Q: What is the target?

A: An acyl carrier protein from Rhizobium, or possibly one domain of it.

Q: I have a 93-residue minibinder to go with it.

Target: MFDIIIRSALDIVGRSERLIEAMRRLLLSDGLDEVEVYELDYEIERLGDVVFNVDEAVRSLARTLECWPQTALAHEIRRTLH

Starting binder: EEKEEKKEIEKALGKIQEAIKEVPEEFEAVLAEIAKQIEKMEKEGKKEKKKKLKRLKKSVAKVLKKLMPALFFFYVIMVLLEAFEEPEEDEDE

This is the structural model for those sequences.
Amino acid sequence: MFDIIIRSALDIVGRSERLIEAMRRLLLSDGLDEVEVYELDYEIERLGDVVFNVDEAVRSLARTLECWPQTALAHEIRRTLH
Amino acid sequence: EEKEEKKEIEKALGKIQEAIKEVPEEFEAVLAEIAKQIEKMEKEGKKEKKKKLKRLKKSVAKVLKKLMPALFFFYVIMVLLEAFEEPEEDEDE
Repeated sequence: MFDIIIRSALDIVGRSERLIEAMRRLLLSDGLDEVEVYELDYEIERLGDVVFNVDEAVRSLARTLECWPQTALAHEIRRTLH
Repeated sequence: EEKEEKKEIEKALGKIQEAIKEVPEEFEAVLAEIAKQIEKMEKEGKKEKKKKLKRLKKSVAKVLKKLMPALFFFYVIMVLLEAFEEPEEDEDE
């Protein structure tokens, strides 16, 4: 089953929502506190790492699915890679 | 057992589908606000704050470019996997 992929996608969603909230608070504040900017950069980097890992897993699964005849969905997956 | 797992998967897919629509919109809104603040800092001559905002904007835009294809690919693959599983007959009595 694809429990790990689903959990990783939900983790990306959660991190994205928290990051958006933190950025909105920073932008509403009067100053750009250096510590807060550093923490945001760190969280952005962490999100990128998680996305990369999910992207690797998704690409591996897509190669497995290439055993299928050419379908509209299979073409859409390949097209989105660009 | 298996019914519980399938229900949990469907719930997770629904959350992911919603996020594909909402998260990109929220990131774009943040990017637009950062762009407004950069313009404001330019007019006020605040070069240090402008630099920090430009850096942040670049980082956010980079992550967003990777995020959207990954979420879209994930959703499409989950739909494909559902289509290849034999549908269970779930008839009302």

Where does it sit?

A: Its two helices lie across a largely hydrophobic, helical face that includes target F2, A9, V13, I20, M23, L27, I44, L47 and V58. All structures and binding outcomes here are model predictions, with nothing measured in an assay.

Q: Each candidate makes swaps in the binder and is compared with the best design so far. The first has E26Y and V63M. E26 rests on target I20, and V63 on target I44 and L47. Is the binder predicted to become less sticky?

A: Yes, less sticky, and it has no reliable pose. Either larger side chain may crowd the interface.

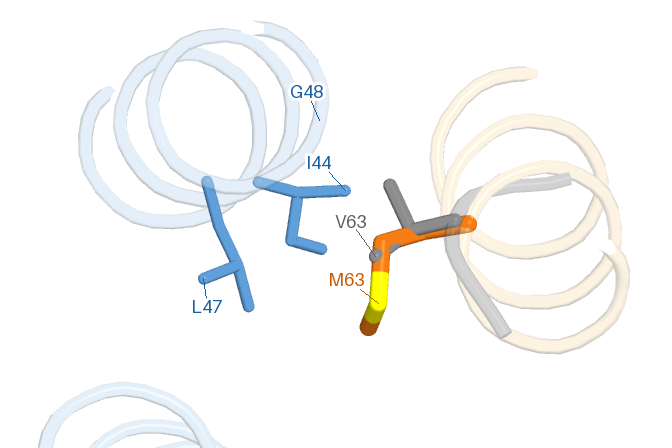
V63M near target I44, L47 and G48, with the old side chain gray, the new one orange and target residues blue. Throughout, dashed lines are the polar contacts of just the one model drawn; the text goes by what most predictions agree on, which may be fewer bonds.

Q: E26Y now comes with F74M, where F74 lies against target I5 and A9. Does that cost any predicted binding?

A: Yes, binding is lost, again without a dependable pose. The shared tyrosine is a suspect, though it is never tried alone.

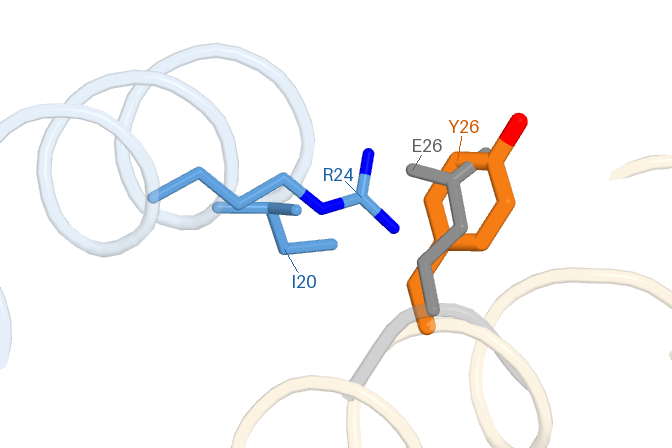
E26Y overlaid on the earlier pose, near target I20 and R24.

Q: I can only budget for predicted gains. Do K52R and L80I qualify? K52 grazes target L32 and E34, while L80 has no lasting contact.

A: They don't; predicted binding goes down. The placement becomes uncertain, and the sparse original contacts don't explain why.

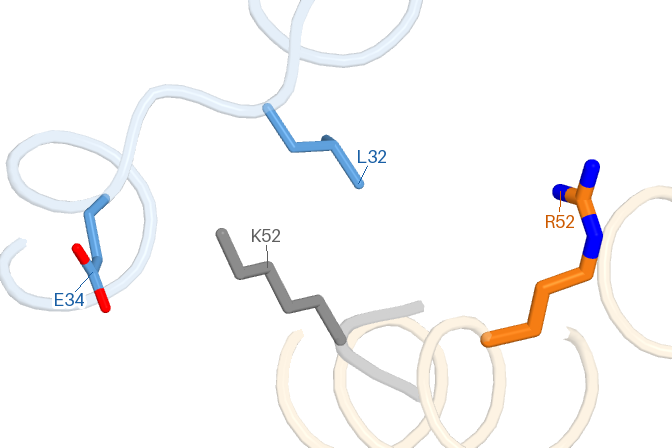
K52R overlaid on the earlier pose, near target L32 and E34.

Q: Take E26A, L56D and L81Y. E26 meets target I20, L56 brushes target L26, L40, D41 and I44, and L81 touches target F2. Would they be expected to raise or lower binding?

A: Lower it, most likely. No convincing pose emerges. One possible cause is putting aspartate among hydrophobic residues and beside the negative target D41.

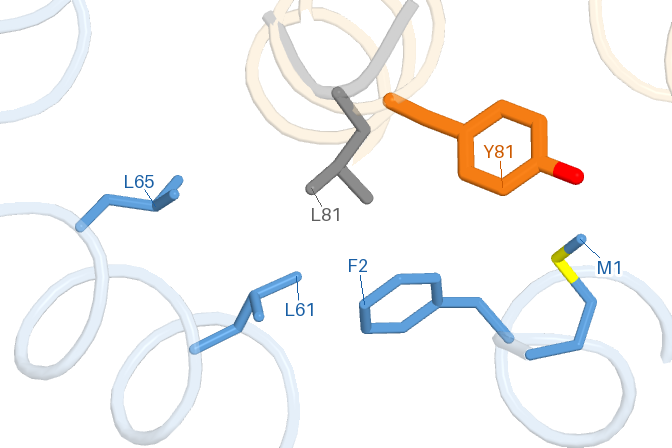
L81Y overlaid on the earlier pose, near target F2, L61 and L65.

Q: Q37 skims target L27, and M78 has no regular partner. Tighter or looser predicted binding after Q37L and M78F?

A: Neither, really. L37 lightly touches target L27, D30 and G31, and F78 settles against target F2 and I6. The added contact brings no clear gain, so the best design so far stands.

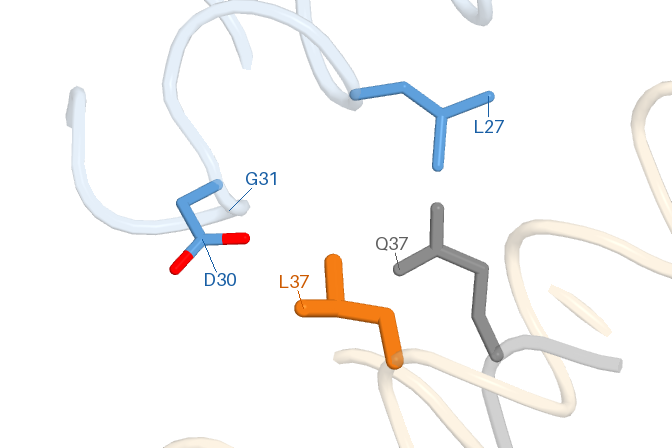
Q37L near target L27, D30 and G31.

Q: What about L56Q with E85K? L56 brushes target L26, L40, D41 and I44, and E85 makes no stable contact. Less sticky in the model?

A: Yes, and the pose is uncertain. Both polar replacements of L56 fare poorly, suggesting a hydrophobic role, although each has companion swaps.

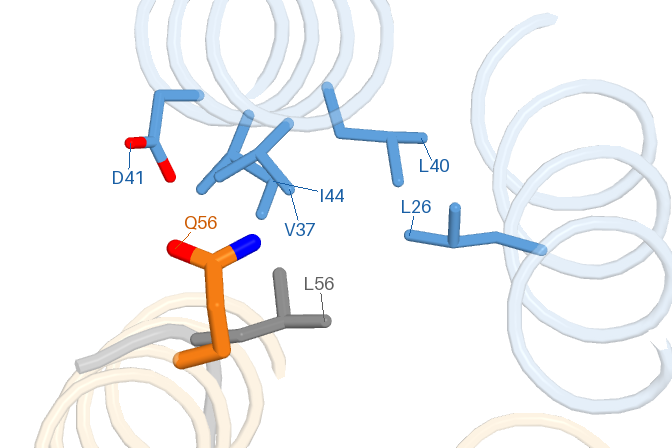
L56Q overlaid on the earlier pose, near target L26, L40, D41 and I44.

Q: E26S and K52A shorten the side chains that meet target I20 and graze target L32 and E34, respectively. Is there a predicted cost?

A: Yes, binding drops, with no trustworthy pose. Large and small replacements of E26 have both accompanied losses, so glutamate's particular reach or charge may matter.

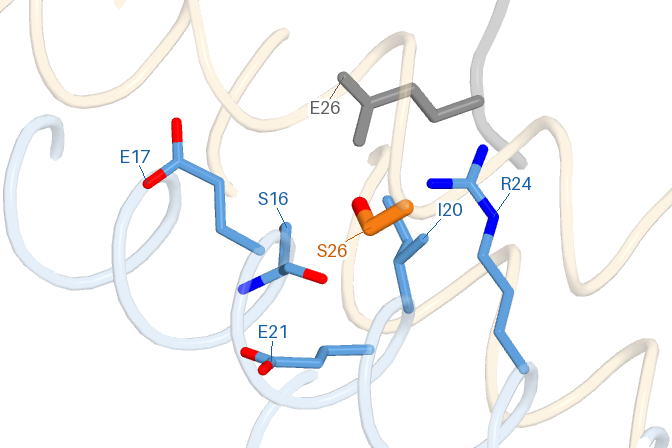
E26S overlaid on the earlier pose, near target S16, I20 and R24.

Q: Do A12Q, P69S and A70L earn a place in my budget? A12 just reaches target I6 and L10, P69 has no steady partner, and A70 just reaches target V51.

A: They do; predicted binding goes up, and all three carry forward. The pose shifts, with Q12 against target I6 and L70 against target V51, while binder F27 leaves target L19. S69 has no lasting contact here. Leucine may fill space that alanine leaves empty, and removing proline may steady the helix.

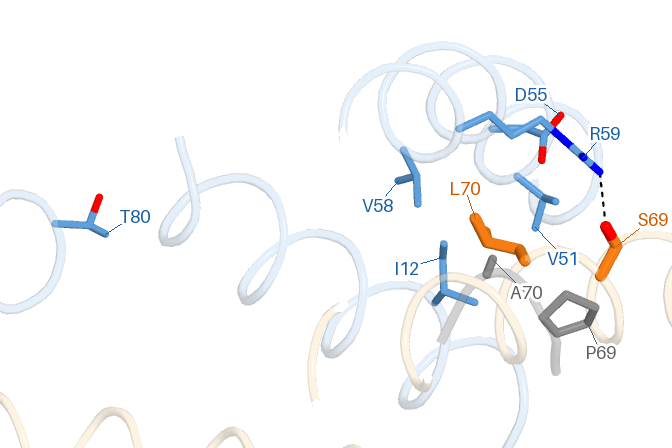
A70L and P69S near target V51, D55, V58 and R59.

Q: Next are I77L and E93L. I77 sits on target V58 and L61, and E93 has no stable contact. Should we expect binding to rise or fall?

A: Rise, most likely, so both are kept. L77 has the same partners, and L93 still has none. Elsewhere, binder I20, F27 and K66 gain contact with target A9, L47 and V51, respectively. Leucine's shape may let the helices seat better.

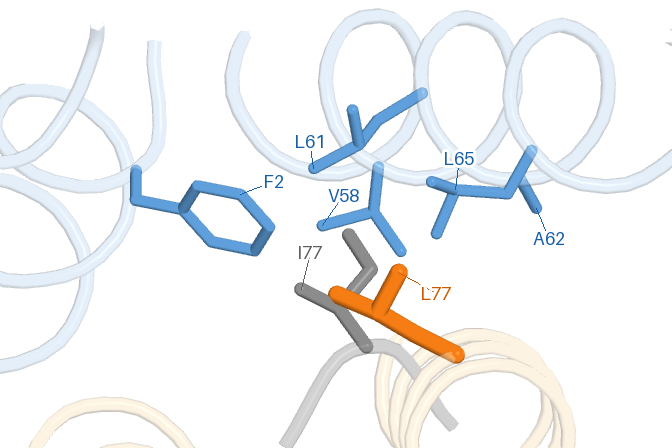
I77L near target V58, L61 and A62.

Q: L77I reverses that swap at target V58 and L61, and E88N changes a loop residue without a regular partner. Is the prediction tighter or looser?

A: Looser. I77 keeps both partners, but binder K66 loses target V51. Isoleucine branches nearer the backbone, which may alter how the helix lies.

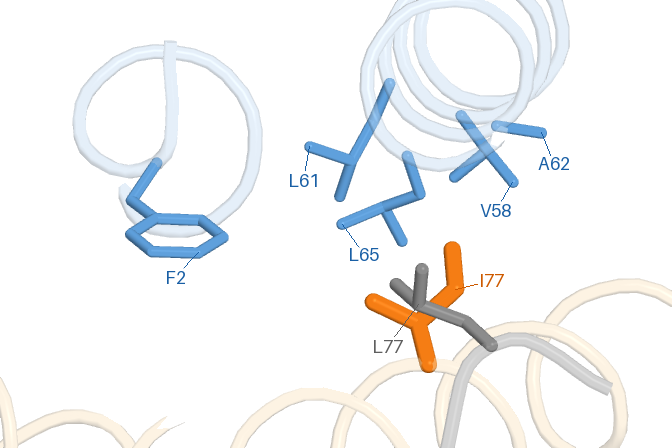
L77I near target V58, L61 and A62.

Q: In the best design so far, K52 leans on target E34, and L70 on target V51, V54 and D55. Do K52A and L70V make the modelled binder less sticky?

A: Yes, less sticky. The pose changes, and neither new residue keeps a contact. Both may be too short to reach the old partners.

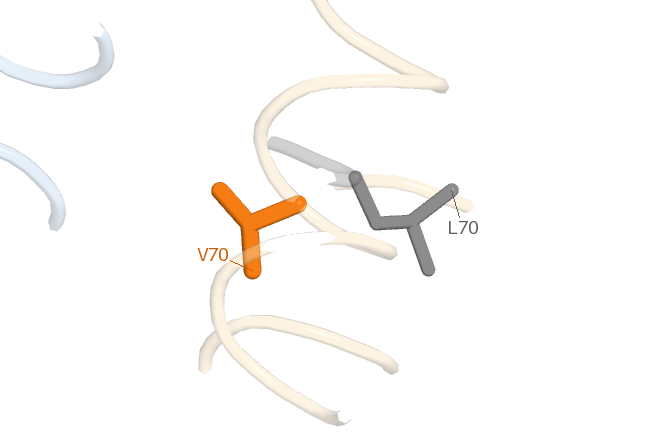
L70V, with the old binder overlaid on the new pose and no target residue close enough to draw.

Q: S69 by now hydrogen-bonds to target D55 and R59, while D90 has no lasting contact. Do S69P and D90K cost anything?

A: Yes, predicted binding falls. P69 loses both bonds, and binder I9, I20 and F27 lose target F2, A9 and L47, respectively. Binder K52 does gain target L32, and L77 target I5. Proline lacks serine's hydroxyl and can distort a helix, which may account for the loss.

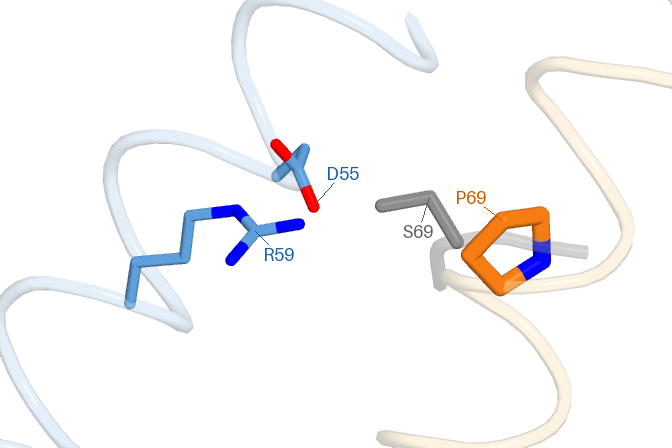
S69P near target D55 and R59.

Q: Are Q12K and F27H worth my budget? Q12 contacts target I6, and F27 nestles among target S16, I20, M23 and L47.

A: No, predicted binding drops sharply. In a different pose, H27 has no steady contact, while K12 hydrogen-bonds to target S60 and T64 and rests on target S60 and L61. Histidine is probably too polar for phenylalanine's mostly greasy site, though lysine may share the blame.

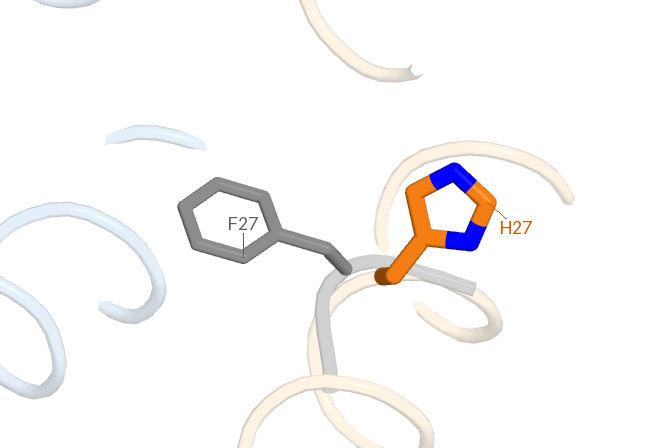
F27H, with the old binder overlaid on the new pose and no target residue close enough to draw.

Q: Consider E5W, K52Q and L70K. E5 touches target L81, K52 target E34, and L70 target V51, V54 and D55. Would expected binding go up or down?

A: Far down, with no reliable pose. Placing a charge against the target's two valines is a plausible cause, but the three swaps can't be separated.

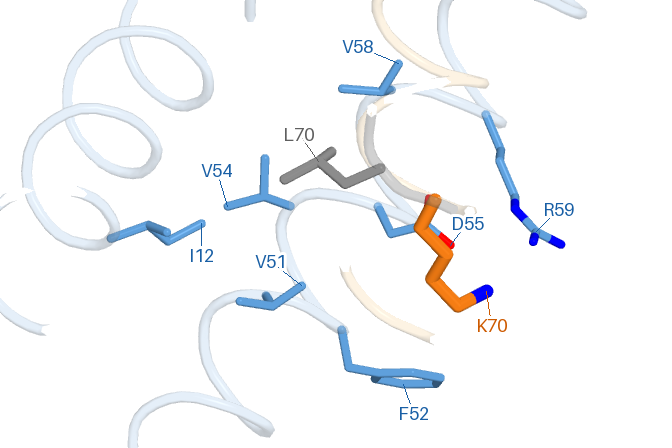
L70K overlaid on the earlier pose, near target V51, V54 and D55.

Q: L13 lies on target F2 and I6, and L77 on target V58 and L61. Tighter or looser in the model after L13I and L77I?

A: Looser. I13 only brushes target I6. I77 adds target F2 and I5, but binder I20, F27 and K52 lose target A9, L47 and E34, respectively. Again, branching near the backbone may disturb the wider fit.

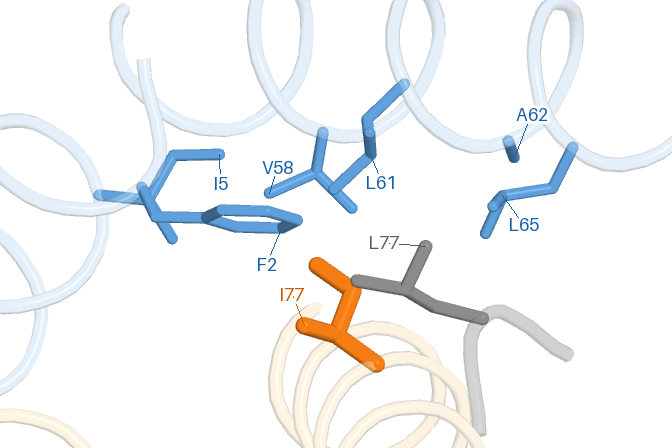
L77I near target F2, I5, V58 and L61.

Q: R55 forms a salt bridge with target D41, and F73 lies on target V58 and R59. With R55N and F73N, is the binder expected to be less sticky?

A: No, stickier, and both swaps carry forward. N55 only grazes target D41, but N73 hydrogen-bonds to target D55 and stays against target R59. Binder E8 gains target L81 and L77 gains target A62, while I16 loses target A9. A small amide may suit that charged patch better than a ring.

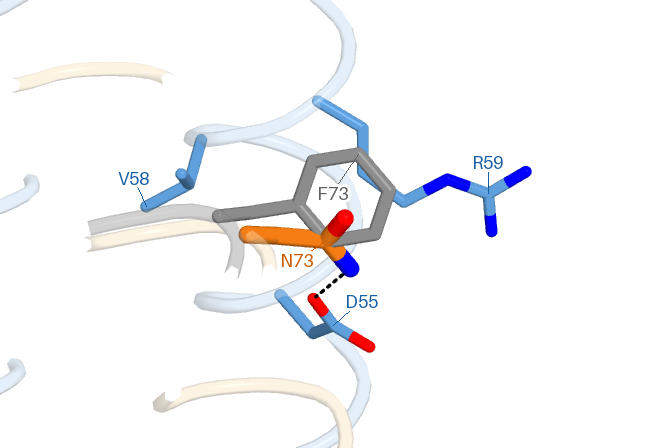
F73N near target D55, V58 and R59.

Q: E48 has no regular partner, and V63 fits against target I44 and L47. Do E48S and V63F carry a predicted cost?

A: Yes, binding is lost. The binder sits differently, with F63 on target R15, S16 and L19, and S48 still unengaged. Like methionine earlier, phenylalanine may be too large for valine's place.

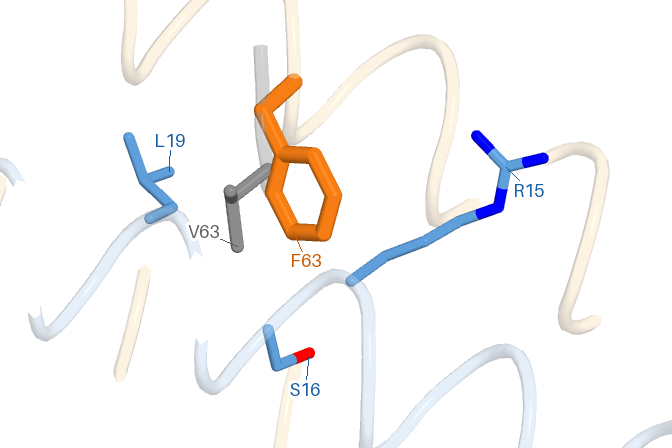
V63F near target R15, S16 and L19, with the old binder overlaid on the new pose.

Q: V23 touches target S16, and V30 target M23. Do V23N and V30I qualify for my budget?

A: They don't; predicted binding falls steeply. The pose changes and both positions lose contact. Added polarity at 23 or bulk at 30 may spoil a close fit.

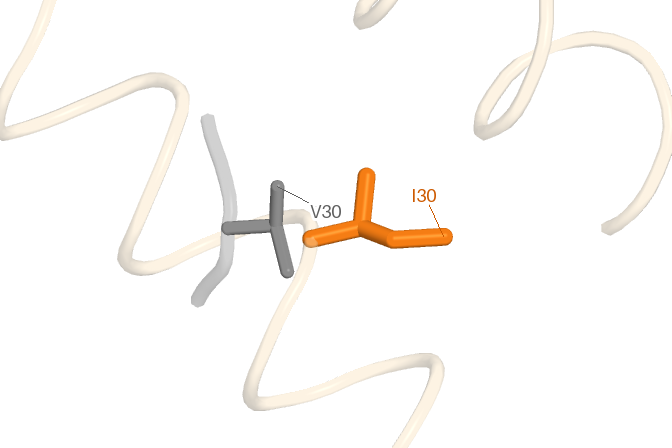
V30I, with the old binder overlaid on the new pose and no target residue close enough to draw.

Q: Now S69N, L70R and F84N. S69 hydrogen-bonds to target D55, L70 covers target V51, V54 and D55, and F84 lies among target L65, W68, Q70 and L73. Would they be expected to raise or lower binding?

A: Lower it greatly. In a different pose, N69 has no partner, R70 hydrogen-bonds to target S8 and touches target I12, and N84 skims target E76, I77 and T80. Losing two hydrophobic anchors probably unseats the binder.

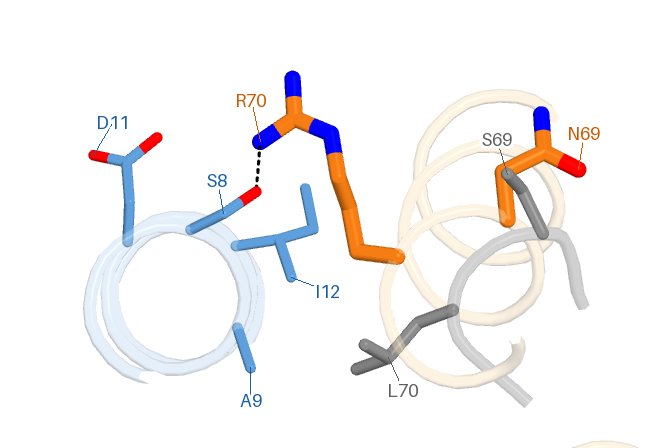
L70R and S69N near target S8 and I12, with the old binder overlaid on the new pose.

Q: Which design is best overall?

A: The one combining A12Q, R55N, P69S, A70L, F73N, I77L and E93L. It is predicted to bind far better than the start, with a confidently modelled interface.

Final binder: EEKEEKKEIEKQLGKIQEAIKEVPEEFEAVLAEIAKQIEKMEKEGKKEKKKKLKNLKKSVAKVLKKLMSLLFNFYVLMVLLEAFEEPEEDEDL

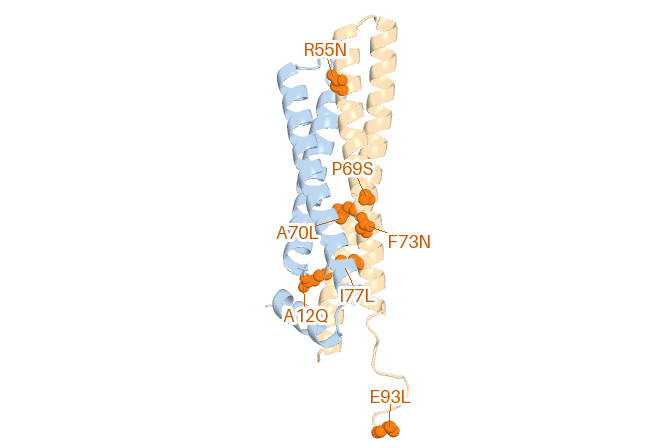
The final complex, with the target pale blue, the binder pale orange and side chains that differ from the start as orange spheres.

Q: What does this target want from a binder?

A: The predictions favor well-fitted hydrophobic side chains: binder F27 by target I20, M23 and L47, L70 on target V51 and V54, L77 on target V58, L61 and A62, and F84 by target L65 and W68. They favor keeping leucine at binder position 13 and compact valines at 23, 30 and 63.

Polar residues complete the modelled interface. Binder S69 and N73 hydrogen-bond to target D55, K52 pairs with target E34, and E2 and E5 pair with target R78.

Since swaps always come in groups, the role of each is an inference. Still, the predictions argue against replacing binder E26, and against proline at 69, isoleucine at 77, bulk at 63, a short or charged residue at 70, and polar residues at 27 or 56.